How does a small helical protein hold on to a surface where oily side chains lie among charged groups and exposed backbone? Burying the oily parts is generally rewarding, but polar groups that lose their water need new partners. The surface here belongs to the universal stress protein UspA from Flavobacteriaceae.

Target sequence: MRTVLLPTDFSDNSYNAIKYALQLFKNSRTKFILLNTLYNADFIIYSSLYGVYKENSTKNLSRFLKKIEEEFPNKYHEFELVSTFKMLHEEIKDRVAEQSIDLIIMGTEGAQGGSELIFGTNTVHAIKVAKCPLLAIPAGATYKEPKNILFPNDLKLDFSEYDLWFLKRLVEQFESKVHILNVSFGRDLDENQEKSKAALQKCFDDYGYIFGRINRDSVMDALQEYQKQNPVEMLVMVKNKHTFIEKLLFSSLVHEVAYNVKIPFLVLPTENYKRHEG

Starting binder, a 92-residue minibinder: DEELIKEFFRLYRELVEAFKKGRSGKEIRKIAREALKILVYIIKNGSEEAREKLKRLLEKYYENSDDDGEFFADNFLDAFENIRYYERLVEN

In silico complex, binder last:
């Protein structure tokens, strides 16, 4: 039975991410952990008020669960409600270290005006500390079965050693086509990149895949252009040092960059992560 | 220019602290953009001595910091090799 962590601040964005998770796993035995964190860096919560804040959080989690059970009744799903004064990334780090969760699904903040994707600080922190798969759901994104998964890739990782086990599971479950997209920046592939490409294609030999190259000044421009001509329901990237994802996290903190990519974003860990099966 | 280097590292430390404490995205962005503007300025317009000092001090922070400090230091060090990328971040 798969265990999925669902952080919520009771916002519409967090509920949208929960709805996505419920639909993605509608046919799977899944335990969902609804997590509300009460930490606030700007305010001191006196110890005499801890009980009141925690009681309110628990009541709101219960109300949220009731709404979920009414809208998405499912005999395969179990729920746990957790309220904590830890920061979100502390709770994530602890649960990943205990190997008590398989996946994190969380909403992201939308940009002003509602047409852009931006990673909020909580999402950046979560991605930084997560050693399990994390799926970020942009504001306004609705569930679509991930039949087309876009995998932008600089081809610098050795995919003969790198286990894409979670992505392979999704591809098998949904019979997905993986679109491997290399952004060239005006250069040809070198020998190591050709080896990486061959290994990556071998991972998906038994499934459908497309390999493409596009020449653009930035990965985000390439992603936007590709989506204009190709249906894509999910974006996937591997978190590794000095990769596009690391620069994306930094840029999300520095600048409100307009990304016209409104699809779920799956971040895969760099190391093999295996929840205890017991 | 020594004053700019001092101000950069004051902002760097403030940035790391704000990030660790889970401060708002707007607050973190303000600090990060201000630090990055100084960094870009020193790289493009500073003396060779200032650039070398800044880089060496950043390398010390990279080597001696926890994961959060390392993350920011690493990205700031990348600016010495990829200045146009970081310049665009602060111009837009």
């Amino acid at each position: 039975m798969r265990t999925v962590l669902l952080p919520t601040d009771f916002s519409d964005n967090s509920y949208n991410a929960i709805k996505y998770a419920l639909q993605l796993f509608k046919n799977s035995r899944t335990k969902f952990i609804l997590l509300n964190t009460l930490y606030n860096a700007d305010f001191i919560i006196y110890s005499s008020l801890y009980g009141v804040y925690k009681e309110n959080s628990t009541k709101n989690l219960s109300r949220f669960l009731k709404k979920i059970e009414e809208e998405f009744p499912n005999k395969y799903h179990e729920f746990e409600l957790v309220s904590t004064f830890k920061m979100l990334h502390e709770e994530i780090k602890d649960r990943v270290a205990e190997q008590s969760i398989d996946l994190i699904i969380m909403g992201t903040e939308g940009a002003q005006g509602g047409s852009e994707l931006i990673f909020g600080t909580n999402t950046v922190h979560a991605i930084k500390v997560a050693k399990c798969p994390l799926l970020a759901i942009p504001a306004g994104a609705t569930y679509k079965e991930p039949k087309n998964i876009l995998f932008p890739n600089d081809l610098k990782l050795d995919f003969s050693e790198y286990d894409l086990w979670f992505l392979k599971r999704l591809v098998e479950q949904f019979e997905s086509k993986v679109h491997i997209l290399n952004v060239s920046f005006g250069r040809d592939l070198d020998e190591n990149q050709e080896k990486s490409k061959a290994a990556l294609q071998k991972c998906f030999d038994d499934y459908g895949y497309i390999f493409g190259r596009i020449n653009r000044d930035s990965v985000m421009d390439a992603l936007q252009e590709y989506q204009k001509q190709n249906p894509v329901e999910m974006l996937v990237m591997v978190k590794n040092k000095h990769t596009f994802i690391e620069k994306l996290l930094f840029s999300s903190l520095v600048h409100e960059v307009a990304y016209n990519v409104k699809i779920p974003f799956l971040v895969l860990p760099t190391e093999n992560y295996k929840r205890h099966e017991g | 220019d020594e004053e700019l280097i001092k101000e950069f590292f004051r902002l760097y430390r403030e940035l790391v602290e704000a990030f660790k404490k889970g401060r708002s995205g707007k607050e973190i962005r303000k600090i990060a953009r201000e630090a990055l503007k100084i960094l870009v300025y020193i790289i493009k317009n500073g003396s060779e001595e200032a650039r070398e000092k800044l880089k060496r001090l950043l390398e010390k922070y990279y080597e001696n910091s926890d994961d959060d400090g390392e993350f920011f230091a690493d990205n700031f060090l990348d600016a010495f090799e990829n200045i146009r990328y970081y310049e665009r971040l602060v111009e837009n």

Every structure and every change in binding below comes from computation, not experiment. Swaps are always in the binder, and each step is compared with the working design, the best so far.

Step 1. Binder D74 hydrogen-bonds to the target's H242, and binder Y86 rests against the target's F250. What do D74N and Y86L do?

Result: The variant ranks far worse and is set aside. The model cannot place it reliably. Leucine may cover F250 less well than an aromatic ring does, but either swap could be responsible.

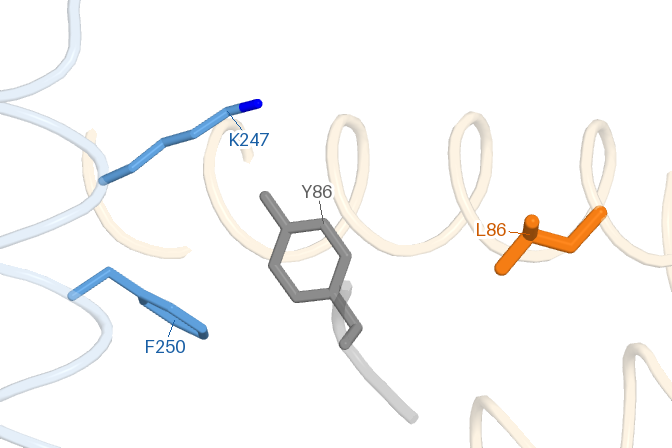
Y86L overlaid on the earlier pose near target K247 and F250, with the old side chain gray, the new one orange and target residues blue. Only one of the repeated predictions is pictured each time, with dashes for its possible hydrogen bonds; only those that persist from model to model count as bonds in the text.

Step 2. Binder F19 lies against target T121, V124, H125, K128 and L253. Binder K20 grazes target M87, H89 and H125, while binder R23 pairs with target D42. How do F19R, K20L and R23W fare?

Result: Binding is far less likely, by the model, and the swaps are dropped. No dependable pose emerges. Plausibly, arginine suits the largely nonpolar patch beside K128 poorly, and tryptophan cannot replace the salt bridge.

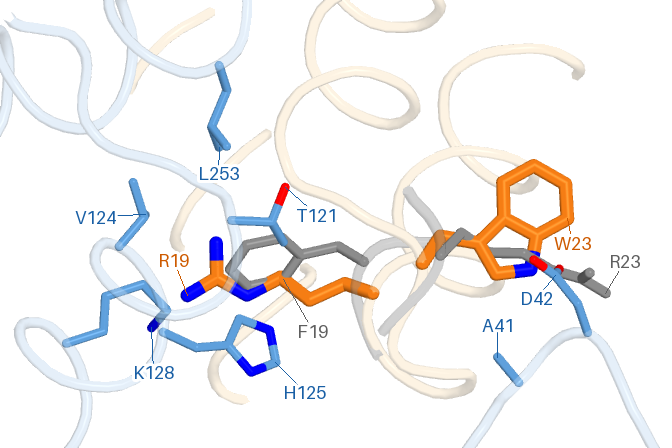
F19R and R23W overlaid on the earlier pose, with target D42, V124, H125, K128 and L253.

Step 3. Binder F72 sits against target F250 and L253, and binder N82 only brushes target K247. What follows from F72A and N82L?

Result: The pair is computed to be highly unfavorable and is discarded. Its position on the target is uncertain. Shrinking F72 to a methyl group probably leaves a hydrophobic gap, though N82L may contribute.

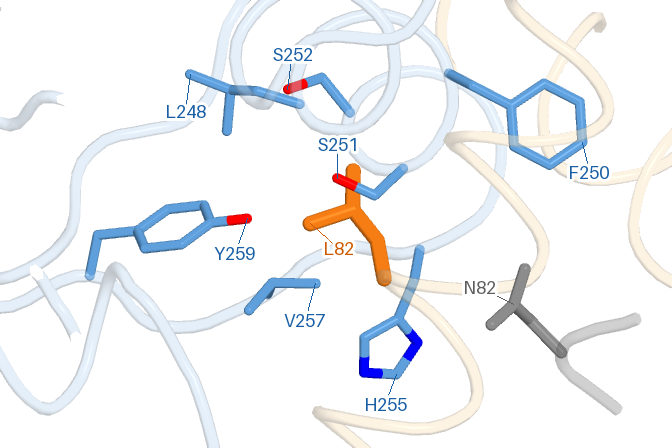
N82L overlaid on the earlier pose, near target F250, S251 and S252.

Step 4. Binder R23 forms its salt bridge with target D42, and G25, early in the binder's second helix, hardly reaches target T121. What happens with R23N and G25S?

Result: This variant ranks better and becomes the working design. N23 gives up the salt bridge and just skims target A41 and T121, but S25 hydrogen-bonds to both the side chain and backbone of T121. Those bonds are the likelier source of the gain, since glycine has no hydroxyl to offer.

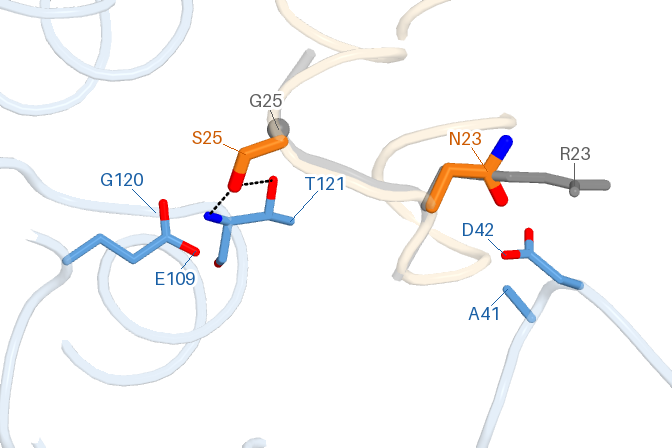
R23N and G25S with target A41, D42 and T121.

Step 5. Binder F19 covers the target patch around V124 and H125, and binder F72 meets target F250 and L253. What is the effect of F19T and F72E?

Result: The modelled interaction gets much weaker, so neither swap is kept. The binder finds no trustworthy placement. Threonine is probably too short to replace a ring, and glutamate would bring charge against oily side chains.

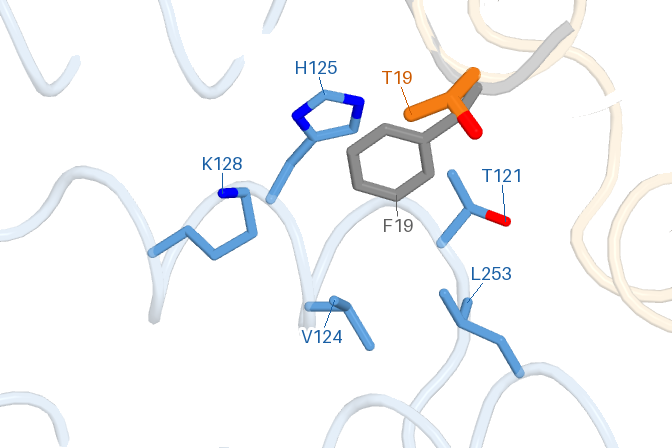
F19T overlaid on the earlier pose, with target T121, V124, H125, K128 and L253.

Step 6. Binder N23 skims target A41 and T121, binder L36 scarcely meets target F250 and V254, and binder N75 leans on F250. How do N23R, L36M and N75G compare?

Result: The design is predicted to bind more tightly, and all three swaps carry forward. M36 now presses on F250, while G75 mostly withdraws and the restored R23 makes only glancing contacts. Binder R29 gains target S252 and L253, and binder A32 gains V254, although binder I28 loses T121 and binder L89 loses F250. Flexible methionine may let the second helix settle better, but no swap is isolated.

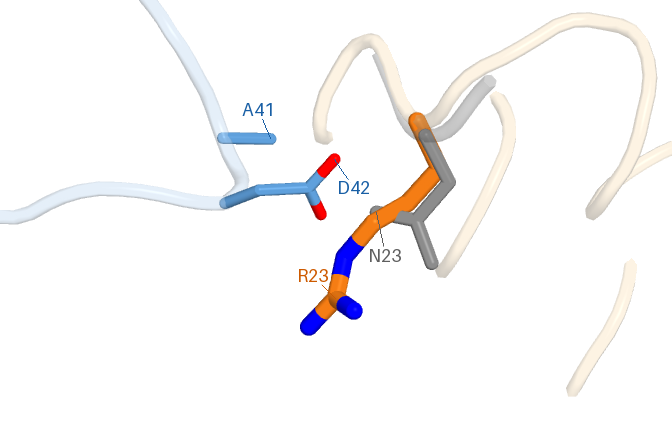
N23R beside target A41 and D42.

Step 7. Binder F71 nestles among target V124, K128, L249, F250 and L253, and the binder's terminal N92 touches target H255. What comes of F71Y and N92G?

Result: The variant ranks far worse and is not retained. Its docking is unresolved. Tyrosine's hydroxyl may lack room or a partner in this mostly hydrophobic pocket, though losing the N92 side chain could also matter.

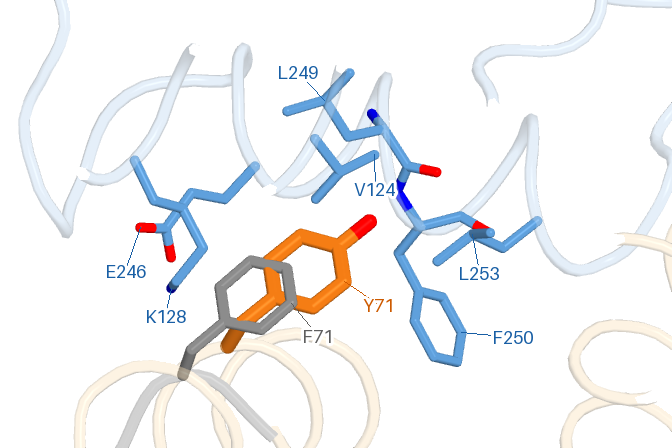
F71Y among target V124, K128, L249, F250 and L253.

Step 8. Binder S25 hydrogen-bonds to the backbone of target T121, and binder F71 occupies the pocket beside target F250. What about S25D with F71L?

Result: By the model, this binder is much less likely to bind, and the working design stands. No convincing complex forms. Leucine keeps the oily character but perhaps not the needed flat shape; this step alone cannot clear aspartate.

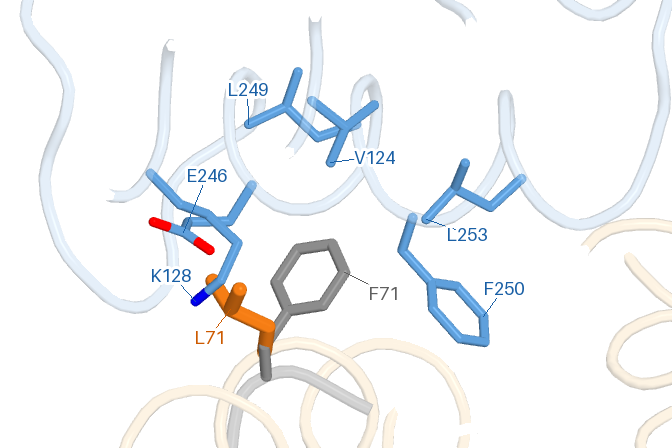
F71L overlaid on the earlier pose, among target V124, L249, F250 and L253.

Step 9. Binder E70 and D78 form salt bridges with target K241 and K247, respectively. How does the complex respond to E70K and D78F?

Result: Predicted binding is far weaker, and both swaps are rejected. K70 makes no lasting contact, and F78 lies against K247 without pairing with its charge. Binder Y85 and L89 also lose target S251. The target's lysines appear to favor acidic partners.

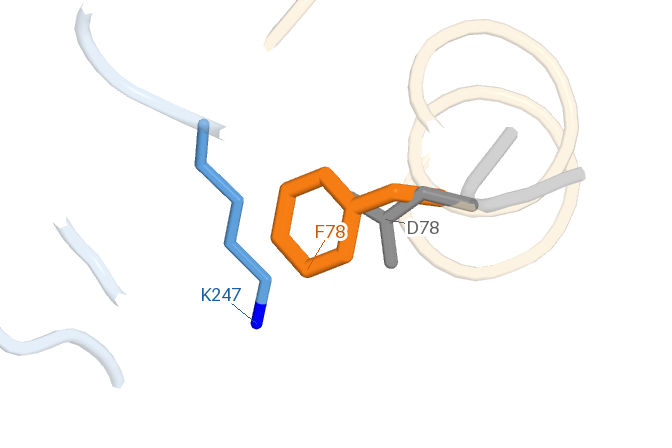
D78F beside target K247.

Step 10. Binder S25 bonds to target T121, binder I28 touches target L253, and binder F72 touches both F250 and L253. What do S25E, I28N and F72V bring?

Result: The combination is computed to be very unfavorable and is abandoned. The model settles on no reliable arrangement. Polar asparagine and small valine probably strip cover from L253. Every replacement of F72 has fared badly, though always alongside other swaps.

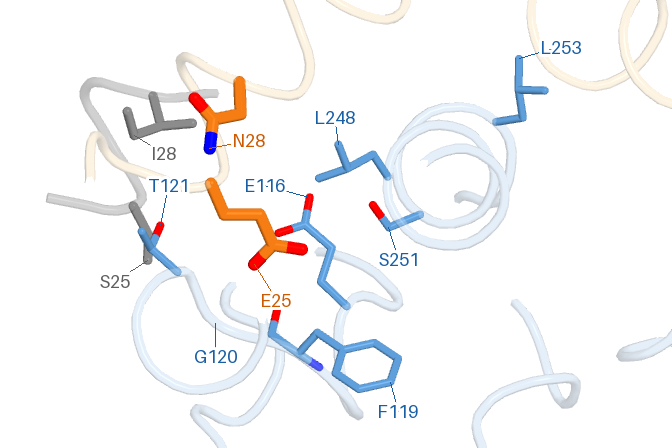
S25E and I28N with target G120, T121 and L253.

Step 11. Binder S25 holds the backbone of target T121, while binder V90 lies at the fringe of target V254. Where do S25D and V90T leave the design?

Result: It ranks about the same, so the working design is unchanged. D25 hydrogen-bonds to T121 and touches target G120, and T90 remains peripheral. A short polar residue seems sufficient at position 25, which points to F71L as the main liability in step 8.

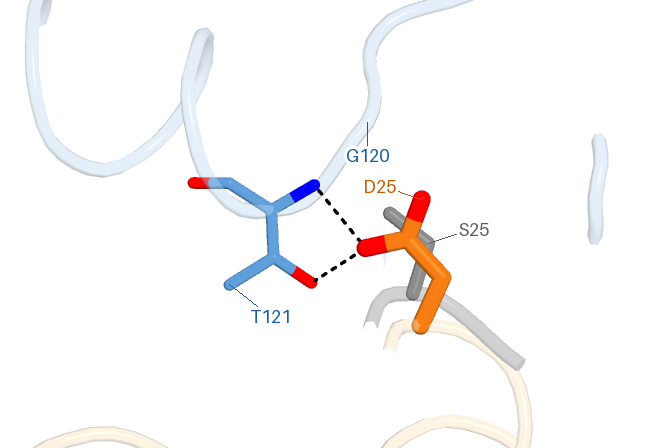
S25D with target G120 and T121.

Step 12. Binder E27 sits near the like-charged target D42. Binder R29 hydrogen-bonds to the backbone of target F119 and S252 and stretches along L253 to E256. What is expected of E27Y and R29L?

Result: The modelled interaction gets weaker, and the pair is left behind. Y27 has no persistent partner. L29 still touches target V254, H255 and E256 but loses L253 and the backbone bonds. That loss likely outweighs any relief from repulsion.

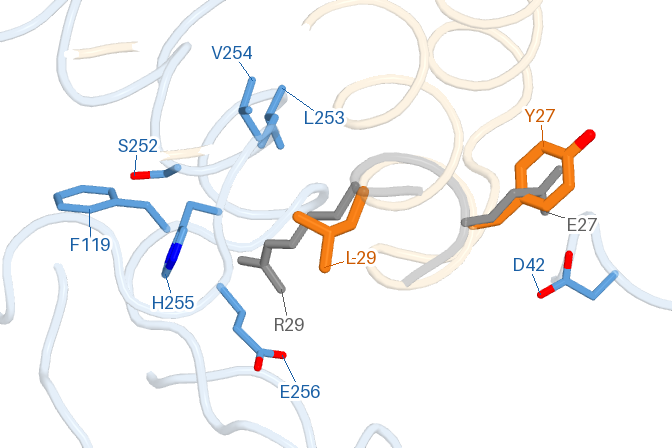
R29L and E27Y with target D42, F119, S252 and L253 to E256.

Step 13. Binder R23 lightly contacts target A41, D42 and T121, binder F71 fills its pocket, and binder G75 grazes target F250. How do R23W, F71M and G75P perform?

Result: They rank far worse and are not adopted. No binding position is credible. Proline may disrupt the fourth helix, and methionine lacks the ring of F71, but blame cannot be divided.

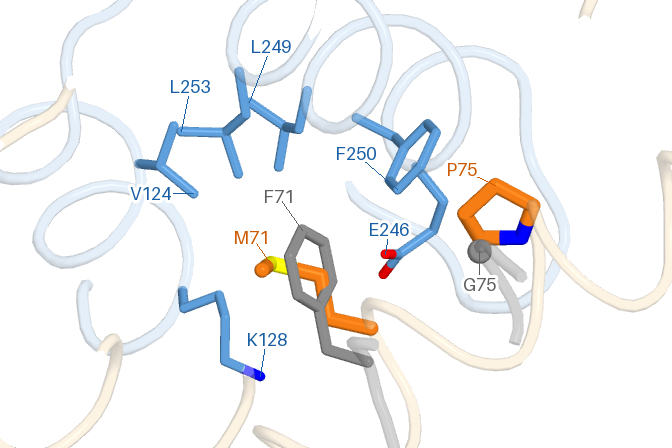
F71M and G75P with target V124, K128, L249, F250 and L253.

Step 14. Binder R33 rests on target V254, and binder F76 on target F250. What changes with R33Q and F76V?

Result: The variant is predicted to bind more weakly and goes no further. Q33 trades packing for a hydrogen bond to the V254 backbone, and V76 hardly reaches F250. Small contact gains elsewhere apparently do not repay the lost cover.

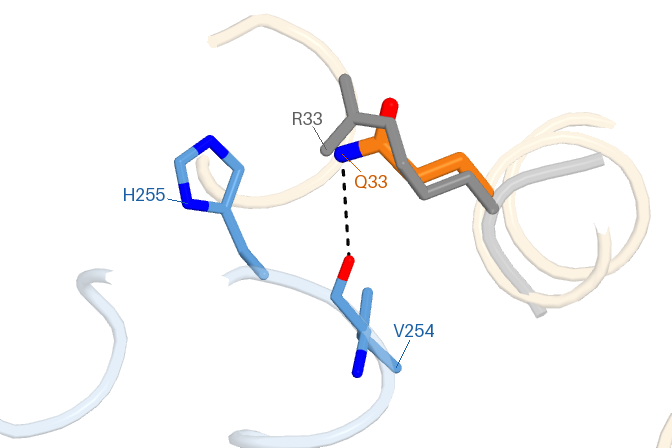
R33Q with target V254 and H255.

Step 15. Binder D67 is in slight contact with target K128, and binder Y85 lies against target S251 and hydrogen-bonds to it. What is the outcome of D67Q and Y85H?

Result: Predicted binding is essentially unchanged, and the working design stays. Q67 remains marginal, while H85 keeps the S251 bond and touches target K247. Another polar ring can apparently do tyrosine's job.

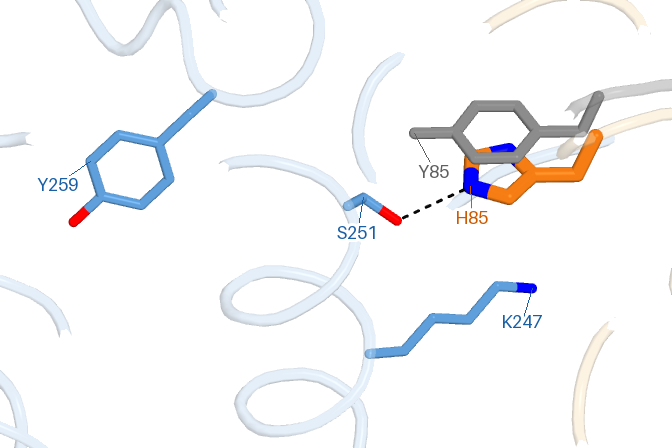
Y85H with target K247, S251 and Y259.

Step 16. G22, in a binder loop, is just within reach of target A41 and M87, and binder D74 hydrogen-bonds to target H242. What do G22V and D74S yield?

Result: The model finds this design more likely to bind, and it becomes the working design. V22 packs against target Y39, M87, T121 and H125, while S74 nearly loses H242. Binder S25 and I28 also gain contacts with T121. Valine probably fills space that glycine left empty. The H242 bond looks dispensable, which casts more suspicion on Y86L in step 1.

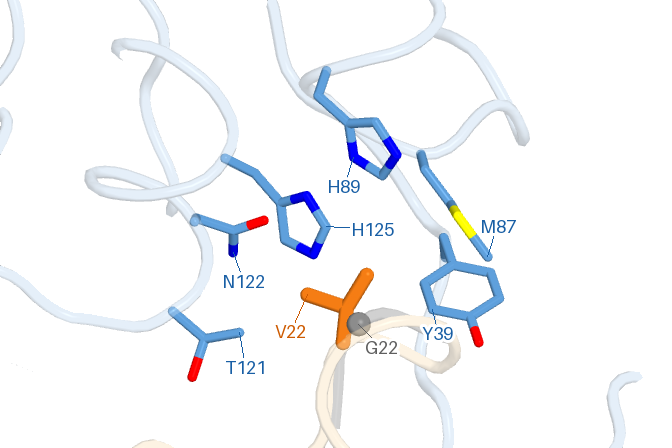
G22V with target Y39, M87, T121 and H125.

Step 17. Binder R23 now pairs with target D42 and bonds through its backbone to target T121. Binder L89 contacts target S251, V254, H255 and A258. How do R23K and L89Y turn out?

Result: The swaps are computed to be unfavorable and are not kept. K23 preserves both polar interactions, but Y89 retains only H255, and binder R33 and Y85 lose some packing. Tyrosine probably fits this space less well than leucine.

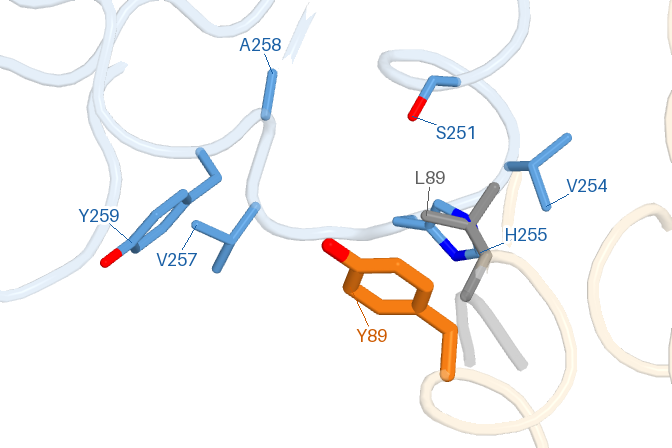
L89Y with target S251, V254, H255 and A258.

The best design overall comes from step 16. It carries G22V, G25S, L36M, D74S and N75G, ranks far better than the start, and has a confidently predicted interface.

Final sequence: DEELIKEFFRLYRELVEAFKKVRSSKEIRKIAREAMKILVYIIKNGSEEAREKLKRLLEKYYENSDDDGEFFASGFLDAFENIRYYERLVEN

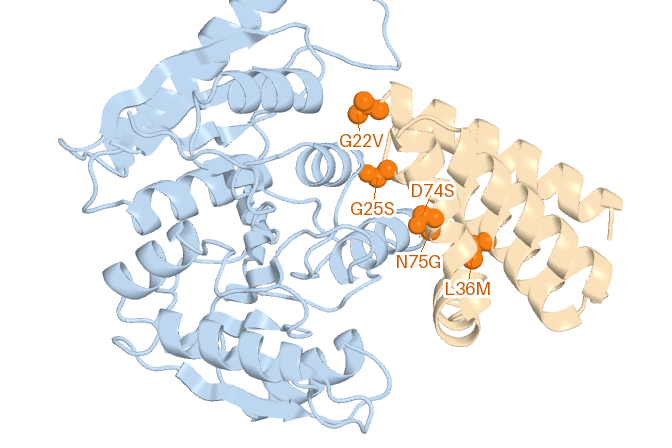
The final complex, with the target pale blue, the binder pale orange and side chains that differ from the start as orange spheres.

What does this target want? The predictions favor hydrophobic cover for its V124, L249, F250 and L253, supplied by binder phenylalanines at 19, 71, 72 and 76, with I28, M36 and Y86. They also favor compact nonpolar residues at binder 22, against target Y39 and M87, and at binder 89, against target V254 and A258.

Around this core, the model prefers serine or aspartate at binder 25 for target T121, arginine at 29 for exposed target backbone, and a polar ring at 85 for target S251. Acidic residues at binder 70 and 78 suit the target's lysines.

The predictions argue against shrinking or adding polarity to the core phenylalanines, removing those acids, or placing a bulky ring at 89. Because every step combines swaps, each preference remains an inference.